# An antibody Fv against a cupin protein of Enterobacterales

The antibody in this study covers a patch of strands and loops on a mannose-6-phosphate isomerase-like protein (cupin superfamily) from Enterobacterales. The strands present mostly nonpolar side chains, while the loops around them mix charged residues with glycines and prolines.

Target sequence: MNTGSLAKIALELPEVWQSLILGKVGGANIKLIKMGGPGIPDESHADFDELLVVIEGEMALIVDGQAVILKAGDFYLIPKGASHRVPPGSHGTLLLIDRA

Starting Fv: VH: QVQLVQSGAEVKKPGASVKVSCKASGYTFTDYDMHWVRQAPGQGLEWMGTIIRSNGKANYAQKFQGRVSMTRDTSTSTVYMELSSLRYEDTAVYYCARFESERRDPDTGKIVIDPEYWGQGTLVTVSS VL: QSVLTQPASVSGSPGQSITISCTGTSSDDGYFLEMSWYQQHPGKAPKLMIYEVSKRPSGVSSRFSGSKSGNTASLTISGLQAEDEADYYCFSYTVKYGAVFGGGTKLTVL

In silico complex, binder last:
Amino acid sequence: MNTGSLAKIALELPEVWQSLILGKVGGANIKLIKMGGPGIPDESHADFDELLVVIEGEMALIVDGQAVILKAGDFYLIPKGASHRVPPGSHGTLLLIDRA
Amino acid sequence: QVQLVQSGAEVKKPGASVKVSCKASGYTFTDYDMHWVRQAPGQGLEWMGTIIRSNGKANYAQKFQGRVSMTRDTSTSTVYMELSSLRYEDTAVYYCARFESERRDPDTGKIVIDPEYWGQGTLVTVSS
Amino acid sequence: QSVLTQPASVSGSPGQSITISCTGTSSDDGYFLEMSWYQQHPGKAPKLMIYEVSKRPSGVSSRFSGSKSGNTASLTISGLQAEDEADYYCFSYTVKYGAVFGGGTKLTVL
Repeated sequence: MNTGSLAKIALELPEVWQSLILGKVGGANIKLIKMGGPGIPDESHADFDELLVVIEGEMALIVDGQAVILKAGDFYLIPKGASHRVPPGSHGTLLLIDRA
Repeated sequence: QVQLVQSGAEVKKPGASVKVSCKASGYTFTDYDMHWVRQAPGQGLEWMGTIIRSNGKANYAQKFQGRVSMTRDTSTSTVYMELSSLRYEDTAVYYCARFESERRDPDTGKIVIDPEYWGQGTLVTVSS
Repeated sequence: QSVLTQPASVSGSPGQSITISCTGTSSDDGYFLEMSWYQQHPGKAPKLMIYEVSKRPSGVSSRFSGSKSGNTASLTISGLQAEDEADYYCFSYTVKYGAVFGGGTKLTVL
């Protein structure tokens, strides 16, 4: 199916922070994530940028030591190489776009 | 064995600059952020800034923006903190520190916790 | 003048429990994402006791615990001992001001 509600699909995901690939566009993966209370440890991606878009709820994020809160409709483009982590307390629906 | 060894104590006049060094050993230098924290006599801890591991650039506390510079030299595994336009209230012990970090190991996917380490501190005295 | 406010001092007797608070301002300026607690004995570098609100580093006694409710985090020390007499600092990342230490709390064991 080529259409759906991101928020409704995310509610049905079995695990928080486990991505579902919705599809690919021009070599980019389009991923859907249900955000949850536990955080994500520090990571970085040497080879690609990563676009985070909050669809519903709120995401807490620390990128290269800078704390930020993303609300529904907000985005953050994480440049390749940047260190990032998700503190506990995020909730809602996240759309993630990265390289395949 | 991880060590952070700082340069020796300094006495400076108001308006001067000071540059404190911190040499790291015993670990992969560029895998960790490096923080600078100071403590004036009888006062609390004050975060000054962080050298970011991914690019060597620094985030500074707003209080010091414009008069602090933090740099690193990966060839010598050394970080530097330079504070300019010194005032009497800049008299403090200056620490470099590697904070404890929780990260995902890219090879195993497991969570790794790396312990903190602090330098021995460098006393900078600003007096006329 | 820290955006993270701690009491200047607390005291307790050996064997008691004590709690040290750390409160961000109610405005967006003092909103914080994580919380760490540092212990500092005189003349020594700080030592991490709690990170990510409630986690203990290896080697830290289970007598130390952390929690958060709303805009206030708390460090609790149970079974208070003489060696717990020290200064205690909260530390976090704030949205507006970046990383910040609280003003510190002197714990006296009487």

Binder residues carry the prefix H: (heavy chain) or L: (light chain), and target residues carry none. Numbering is sequential along each chain and follows no antibody scheme. All structures and binding outcomes here are computed, not measured.

At the outset, the heavy chain meets P41–E43, D64, Q66 and S83. The light chain lies across A60, I62, A67, I69 and P87 and forms a salt bridge from L:E34 to R85. Each variant is made from the current lead, initially this Fv, and compared with it.

## 1. L:L33→H

L:L33→H, in CDR-L1, is predicted to be tolerated, with no real gain. Leucine packs against A60, A67, I69 and P87. Histidine gives up A67 but hydrogen-bonds to the P88 backbone, and L:V95 meets V68. The exchange appears to be even, and the starting Fv remains the current lead.

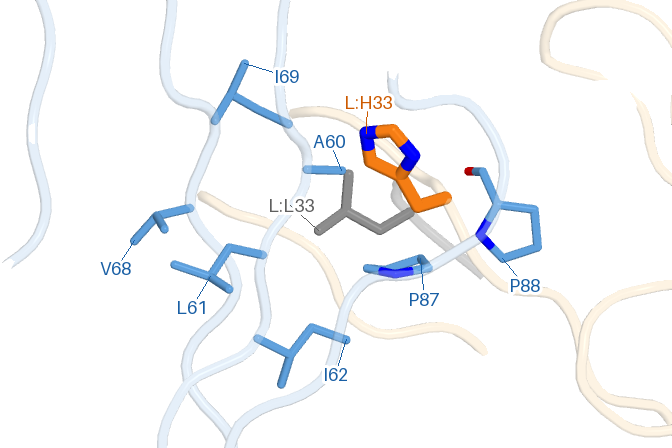
L:L33→H near A60, I69, P87 and P88, with the old side chain gray, the new one orange and target residues blue. Throughout, dashed lines are the polar contacts of just the one model drawn; the text follows the consensus of the predictions, so the two can differ.

## 2. H:R53→V

H:R53→V, in CDR-H2, gives a poorer predicted binder. Arginine forms a salt bridge with D42 and a hydrogen bond to S83, whereas the short, uncharged valine makes no lasting contact. New packing of L:V95 on A67 and V68 evidently does not compensate.

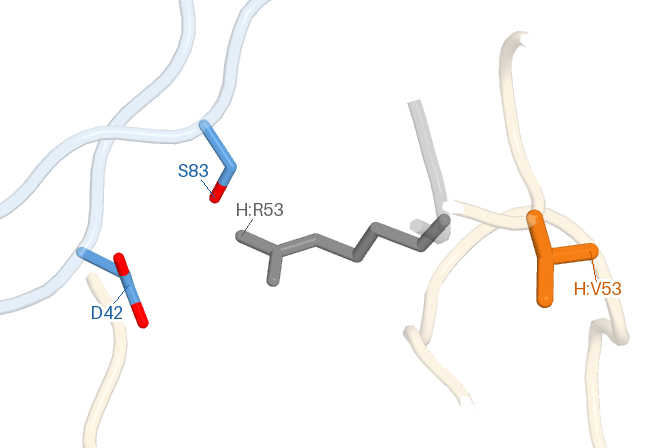
H:R53→V beside D42 and S83.

## 3. H:R53→A

The H:R53→A variant also scores below the current lead. The links to D42 and S83 again vanish while L:V95 settles on A67 and V68. Since alanine is unlikely to crowd anything, the missing arginine interactions are the probable cause in both variants.

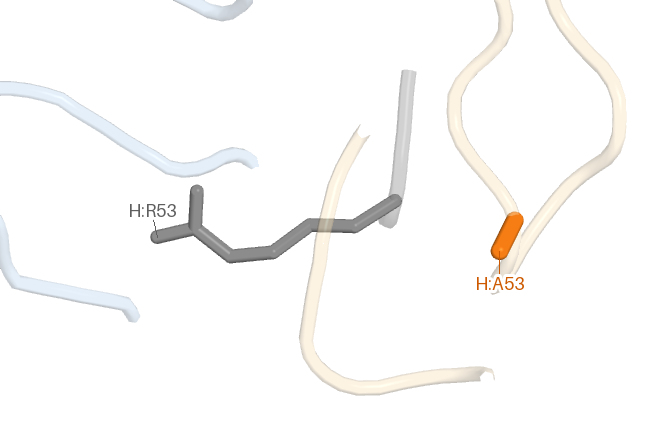
H:R53→A, with the old binder laid onto the new pose and no target residue near enough to draw.

## 4. H:S54→M

H:S54→M, at the next position in CDR-H2, is predicted to be damaging. The serine hydrogen bond to D64 gives way to methionine packing on G81 and A82, and L:Y93 reaches G65. A hydroxyl partner for the carboxylate seems to be worth more than this added packing.

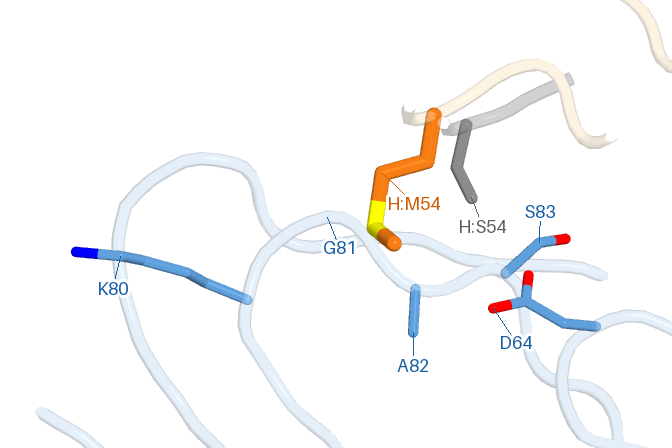
H:S54→M among D64, G81, A82 and S83.

## 5. L:V95→T

With L:V95→T in CDR-L3, the Fv is a better predicted binder. Valine only grazes A67 and I69, but threonine packs on A67 and V68, and L:Y31 gains a hydrogen bond to K71. Threonine has nearly the shape of valine with a hydroxyl replacing one methyl, which may let the loop sit more comfortably against this strand. The variant becomes the current lead.

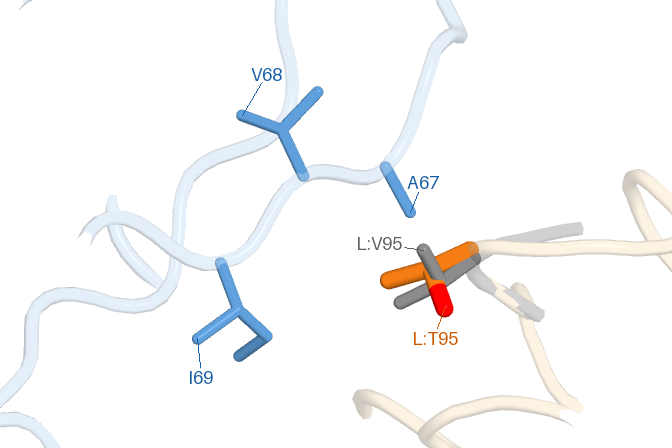
L:V95→T alongside A67, V68 and I69.

## 6. H:S54→L and L:Y31→L

Together, H:S54→L and L:Y31→L score far below the current lead. H:L54 trades the D64 hydrogen bond for packing on G81 and A82, as methionine did. L:L31, in CDR-L1, keeps I69 but cannot hydrogen-bond to K71. The H:R53 salt bridge to D42 also breaks. These polar losses probably add up, although the share of each mutation is unknown.

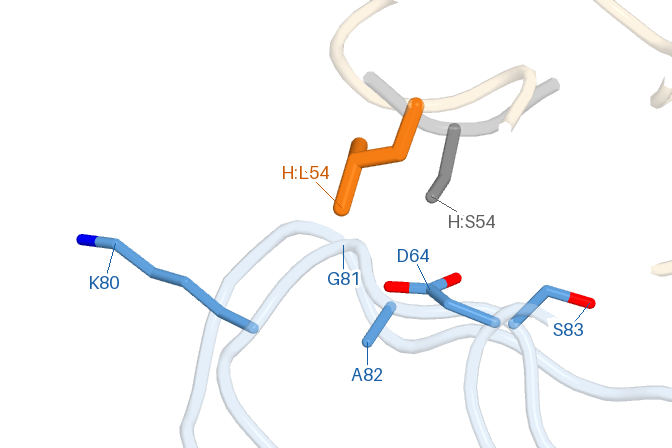
H:S54→L near D64, G81, A82 and S83.

## 7. L:T94→F

L:T94→F, in CDR-L3, yields a poorer predicted binder. Both side chains merely brush A67, so the ring adds no useful surface, and the L:Y31 hydrogen bond to K71 disappears. The extra bulk may disturb the neighboring loops.

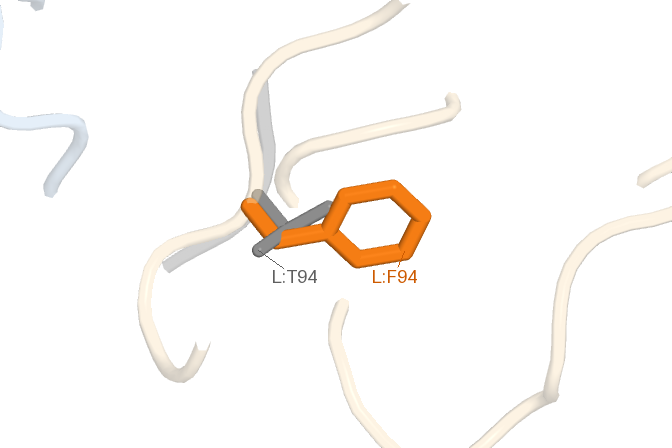
L:T94→F, with no target residue within drawing range.

## 8. H:S101→R and L:V53→Y

The combination of H:S101→R and L:V53→Y is predicted to be advantageous. In CDR-H3, a serine with no stable contact becomes an arginine that forms a salt bridge with D42. In CDR-L2, neither valine nor tyrosine holds a steady contact in this comparison. H:S54 gains packing on A82, while H:R104 loses its backbone hydrogen bond with D42 and its salt bridge with E43.

A second positive charge at D42 is a plausible source of the gain, but neither mutation is tested alone. Both are carried forward.

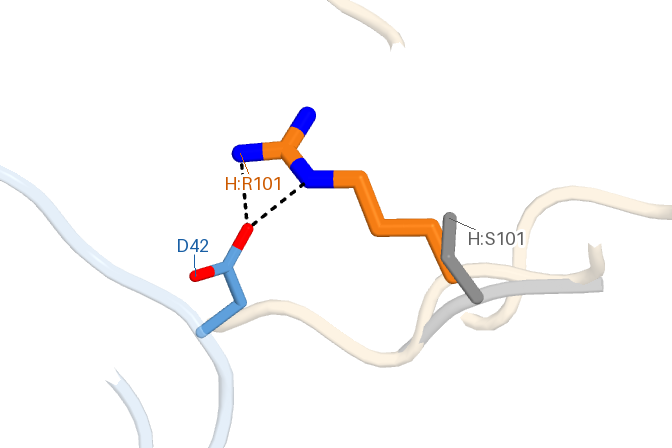
H:S101→R next to D42.

## 9. H:E102→F and L:T95→I

Pairing H:E102→F with L:T95→I is predicted to be damaging. H:F102, in CDR-H3, keeps the backbone hydrogen bond with D42 and adds packing on P41. L:I95 extends its contacts from A67 and V68 to I69, which L:L33 also touches. However, H:S54 leaves A82 and L:Y31 loses its bond to K71. Those losses may outweigh the extra nonpolar contact, and neither mutation can be singled out.

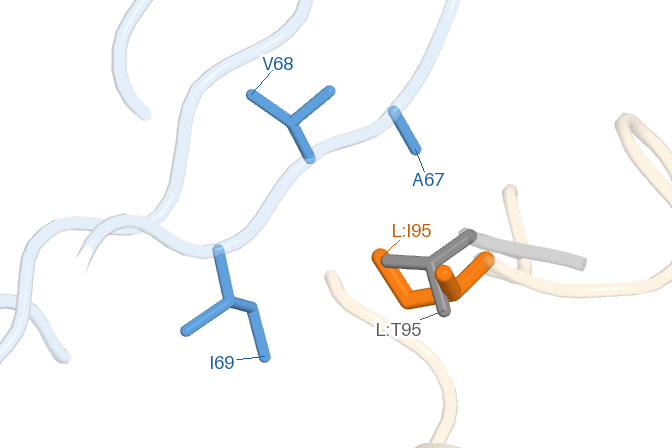
L:T95→I against A67, V68 and I69.

## 10. L:E52→Q

L:E52→Q, in CDR-L2, scores above the current lead and replaces it. Both side chains pack on P88. Elsewhere, H:R101 adds packing on D42, and H:R53 packs on S83 instead of hydrogen-bonding to it. These shifts do not clearly explain the gain, though a neutral amide may be easier than a carboxylate to place against proline.

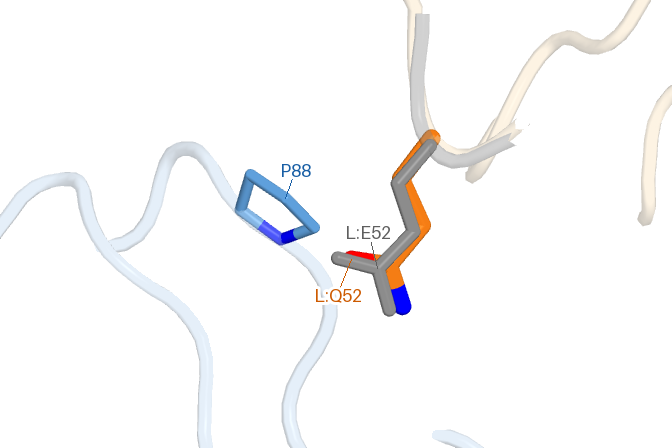
L:E52→Q beside P88.

## 11. H:I52→R

The Fv bearing H:I52→R in CDR-H2 is a poorer predicted binder. Arginine packs on D64 as isoleucine does, without forming a salt bridge. It may therefore bring a bulky charged group into the interface with nothing to pay for the water it sheds.

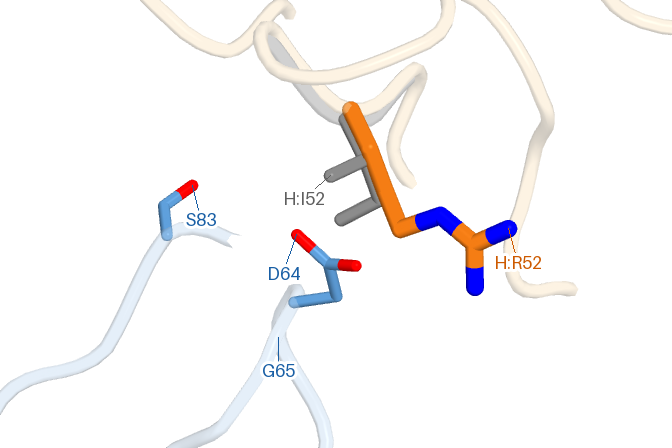
H:I52→R near D64, G65 and S83.

## 12. L:L33→M

L:L33→M scores level with the current lead and is not kept. Leucine here touches A60, A67 and P87, and the flexible methionine adds I62 and I69. Together with the histidine variant, this suggests that the patch accepts several shapes without rewarding wider coverage.

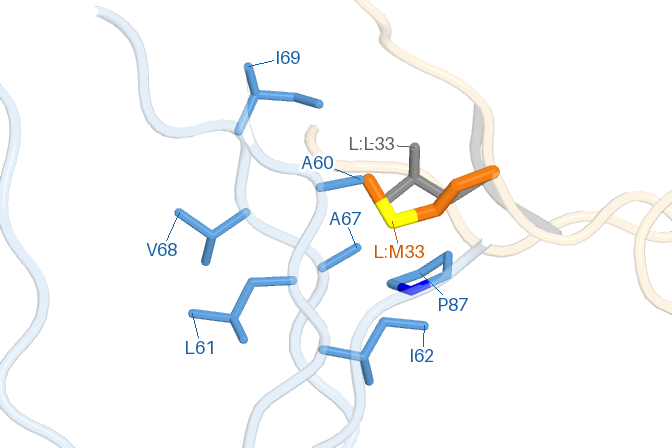
L:L33→M over A60, I62, A67, I69 and P87.

## 13. L:Y53→V and L:Y93→E

Combining L:Y53→V with L:Y93→E gives a much poorer predicted binder. L:Y53 packs on P88 in the current lead, and the return to valine removes that contact. L:E93, in CDR-L3, still touches I62 but offers it a carboxylate in place of an aromatic ring. L:E34 loses packing on R85, while H:R53 regains its S83 hydrogen bond. Charge against a hydrophobic side chain is probably costly, but the reversion may contribute too.

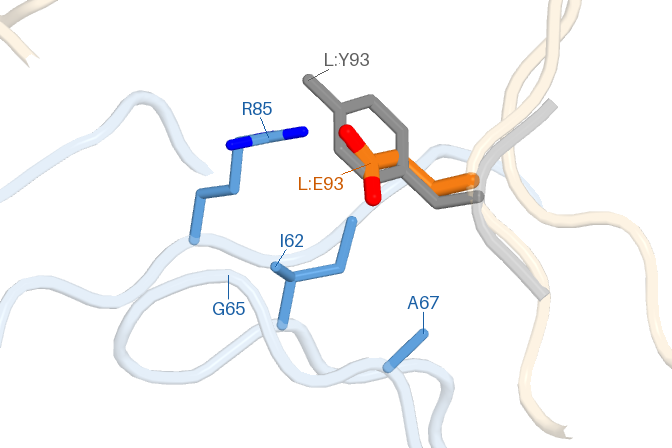
L:Y93→E near I62, G65, A67 and R85.

## 14. L:Y31→R

L:Y31→R is predicted to be neutral, so tyrosine stays. Arginine preserves the packing on I69 and exchanges the K71 hydrogen bond for a salt bridge with E58. Either polar partner seems to serve, provided the side chain can lie along I69 and reach it.

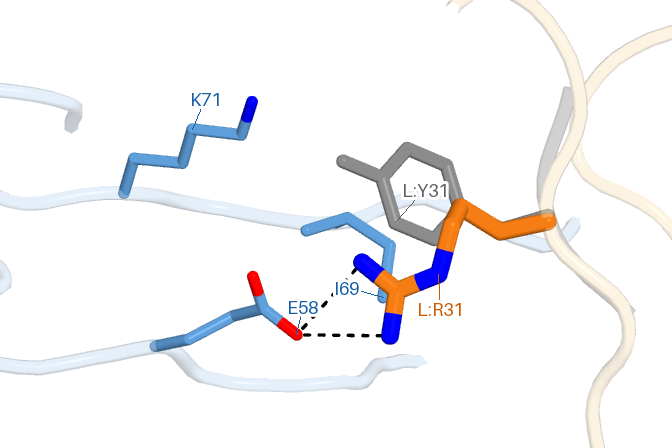
L:Y31→R among E58, I69 and K71.

## 15. H:N55→Y and H:N59→D

The CDR-H2 variant with H:N55→Y and H:N59→D scores below the current lead. H:Y55 packs on D64, which asparagine hardly reached. H:D59 only skims G65, losing the hydrogen bonds to the D64 backbone and Q66. H:S54 leaves A82 and bonds to the G81 and S83 backbones, and H:R53 bonds to S83. Aspartate lacks the amide donor and puts negative charge near D64, making it a likely but unproven cause.

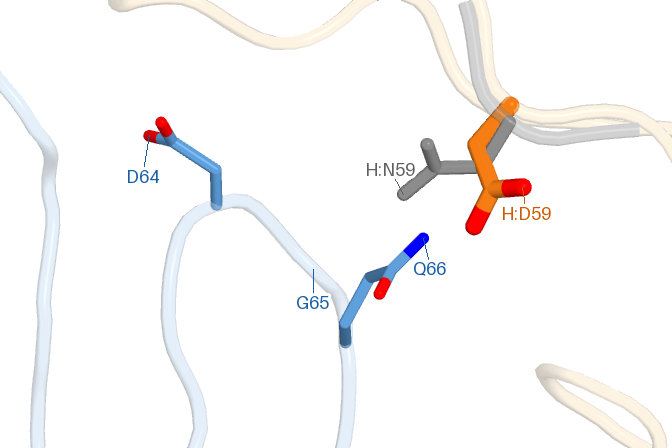
H:N59→D beside D64, G65 and Q66.

## 16. H:I52→Y

H:I52→Y is predicted to be severely damaging. Where isoleucine simply packs on D64, tyrosine also covers G65 and hydrogen-bonds to the D64 backbone. H:N59 loses its own bond to that backbone, and L:Y53 comes off P88. As with arginine, a larger side chain seems to fit badly, here perhaps displacing an existing partner.

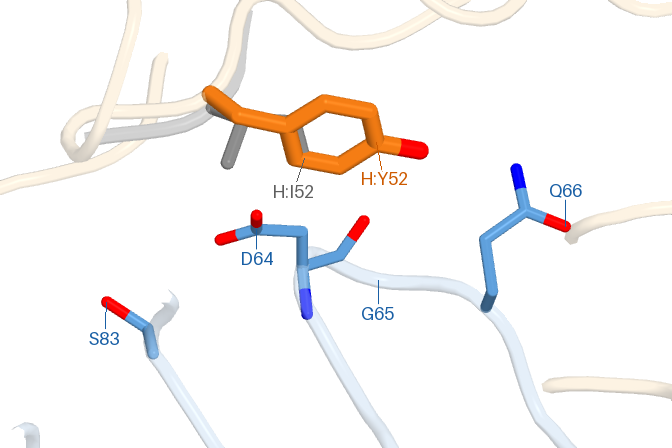
H:I52→Y near D64, G65, Q66 and S83.

## 17. H:R53→K

H:R53→K is predicted to be tolerated, and the current lead is unchanged. Lysine retains the D42 salt bridge, although packing is lost on S83, between H:S54 and A82, and between H:R101 and D42. Set beside valine and alanine, this points to a long, positively charged side chain as the main requirement.

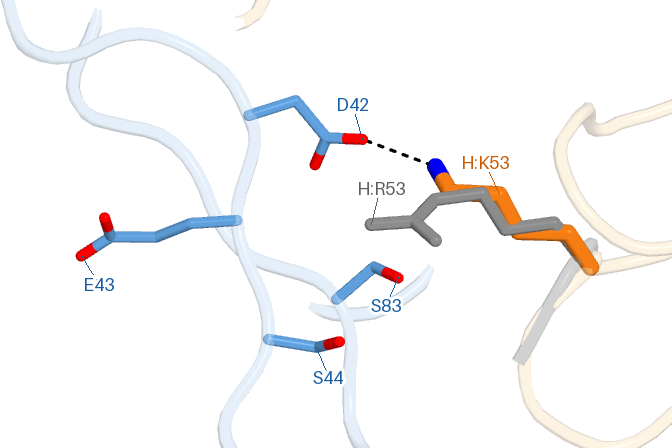
H:R53→K near D42, E43, S44 and S83.

## What this target wants from a binder

The best design is variant 10, which carries L:V95→T, H:S101→R, L:V53→Y and L:E52→Q. It is a far better predicted binder than the starting Fv, and its interface is modelled with confidence.

Final Fv: VH: QVQLVQSGAEVKKPGASVKVSCKASGYTFTDYDMHWVRQAPGQGLEWMGTIIRSNGKANYAQKFQGRVSMTRDTSTSTVYMELSSLRYEDTAVYYCARFERERRDPDTGKIVIDPEYWGQGTLVTVSS VL: QSVLTQPASVSGSPGQSITISCTGTSSDDGYFLEMSWYQQHPGKAPKLMIYQYSKRPSGVSSRFSGSKSGNTASLTISGLQAEDEADYYCFSYTTKYGAVFGGGTKLTVL

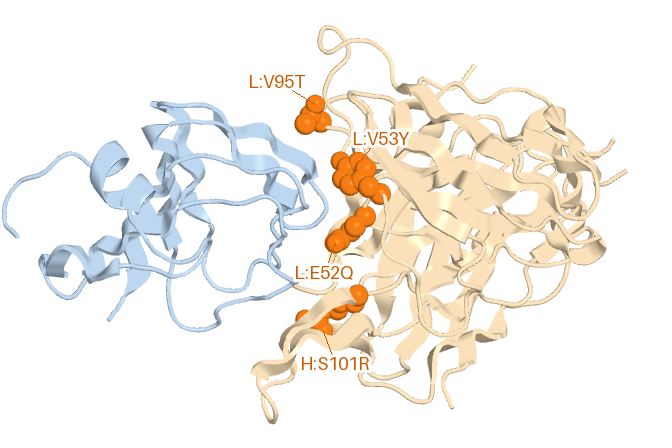
The final complex, with the target pale blue, the binder pale orange and side chains that differ from the start as orange spheres.

On the heavy chain, the predictions favor positive charge at D42, supplied by arginine or lysine at position 53 and probably helped by H:R101. Around D64 and Q66 they favor the compact H:I52 and the small, neutral hydrogen-bonding side chains of H:S54 and H:N59.

On the light chain, they favor threonine at position 95 against A67 and V68, and neutral L:Q52 beside P88, where L:Y53 also packs. Position 33 accepts leucine, methionine or histidine over A60 and P87. Position 31 takes tyrosine or arginine, each covering I69 and reaching a charged partner. L:Y93 on I62 appears worth preserving. The L:E34 salt bridge to R85 and the packing of H:I111 on P41 persist, but neither position is varied.

The predictions disfavor short nonpolar replacements for H:R53, larger side chains in place of H:I52 or L:T94, and hydrophobic replacements for H:S54. Paired mutations also caution against acidic residues in place of H:N59 or L:Y93. Across these variants, extra packing tends not to make up for a lost hydrogen bond or salt bridge.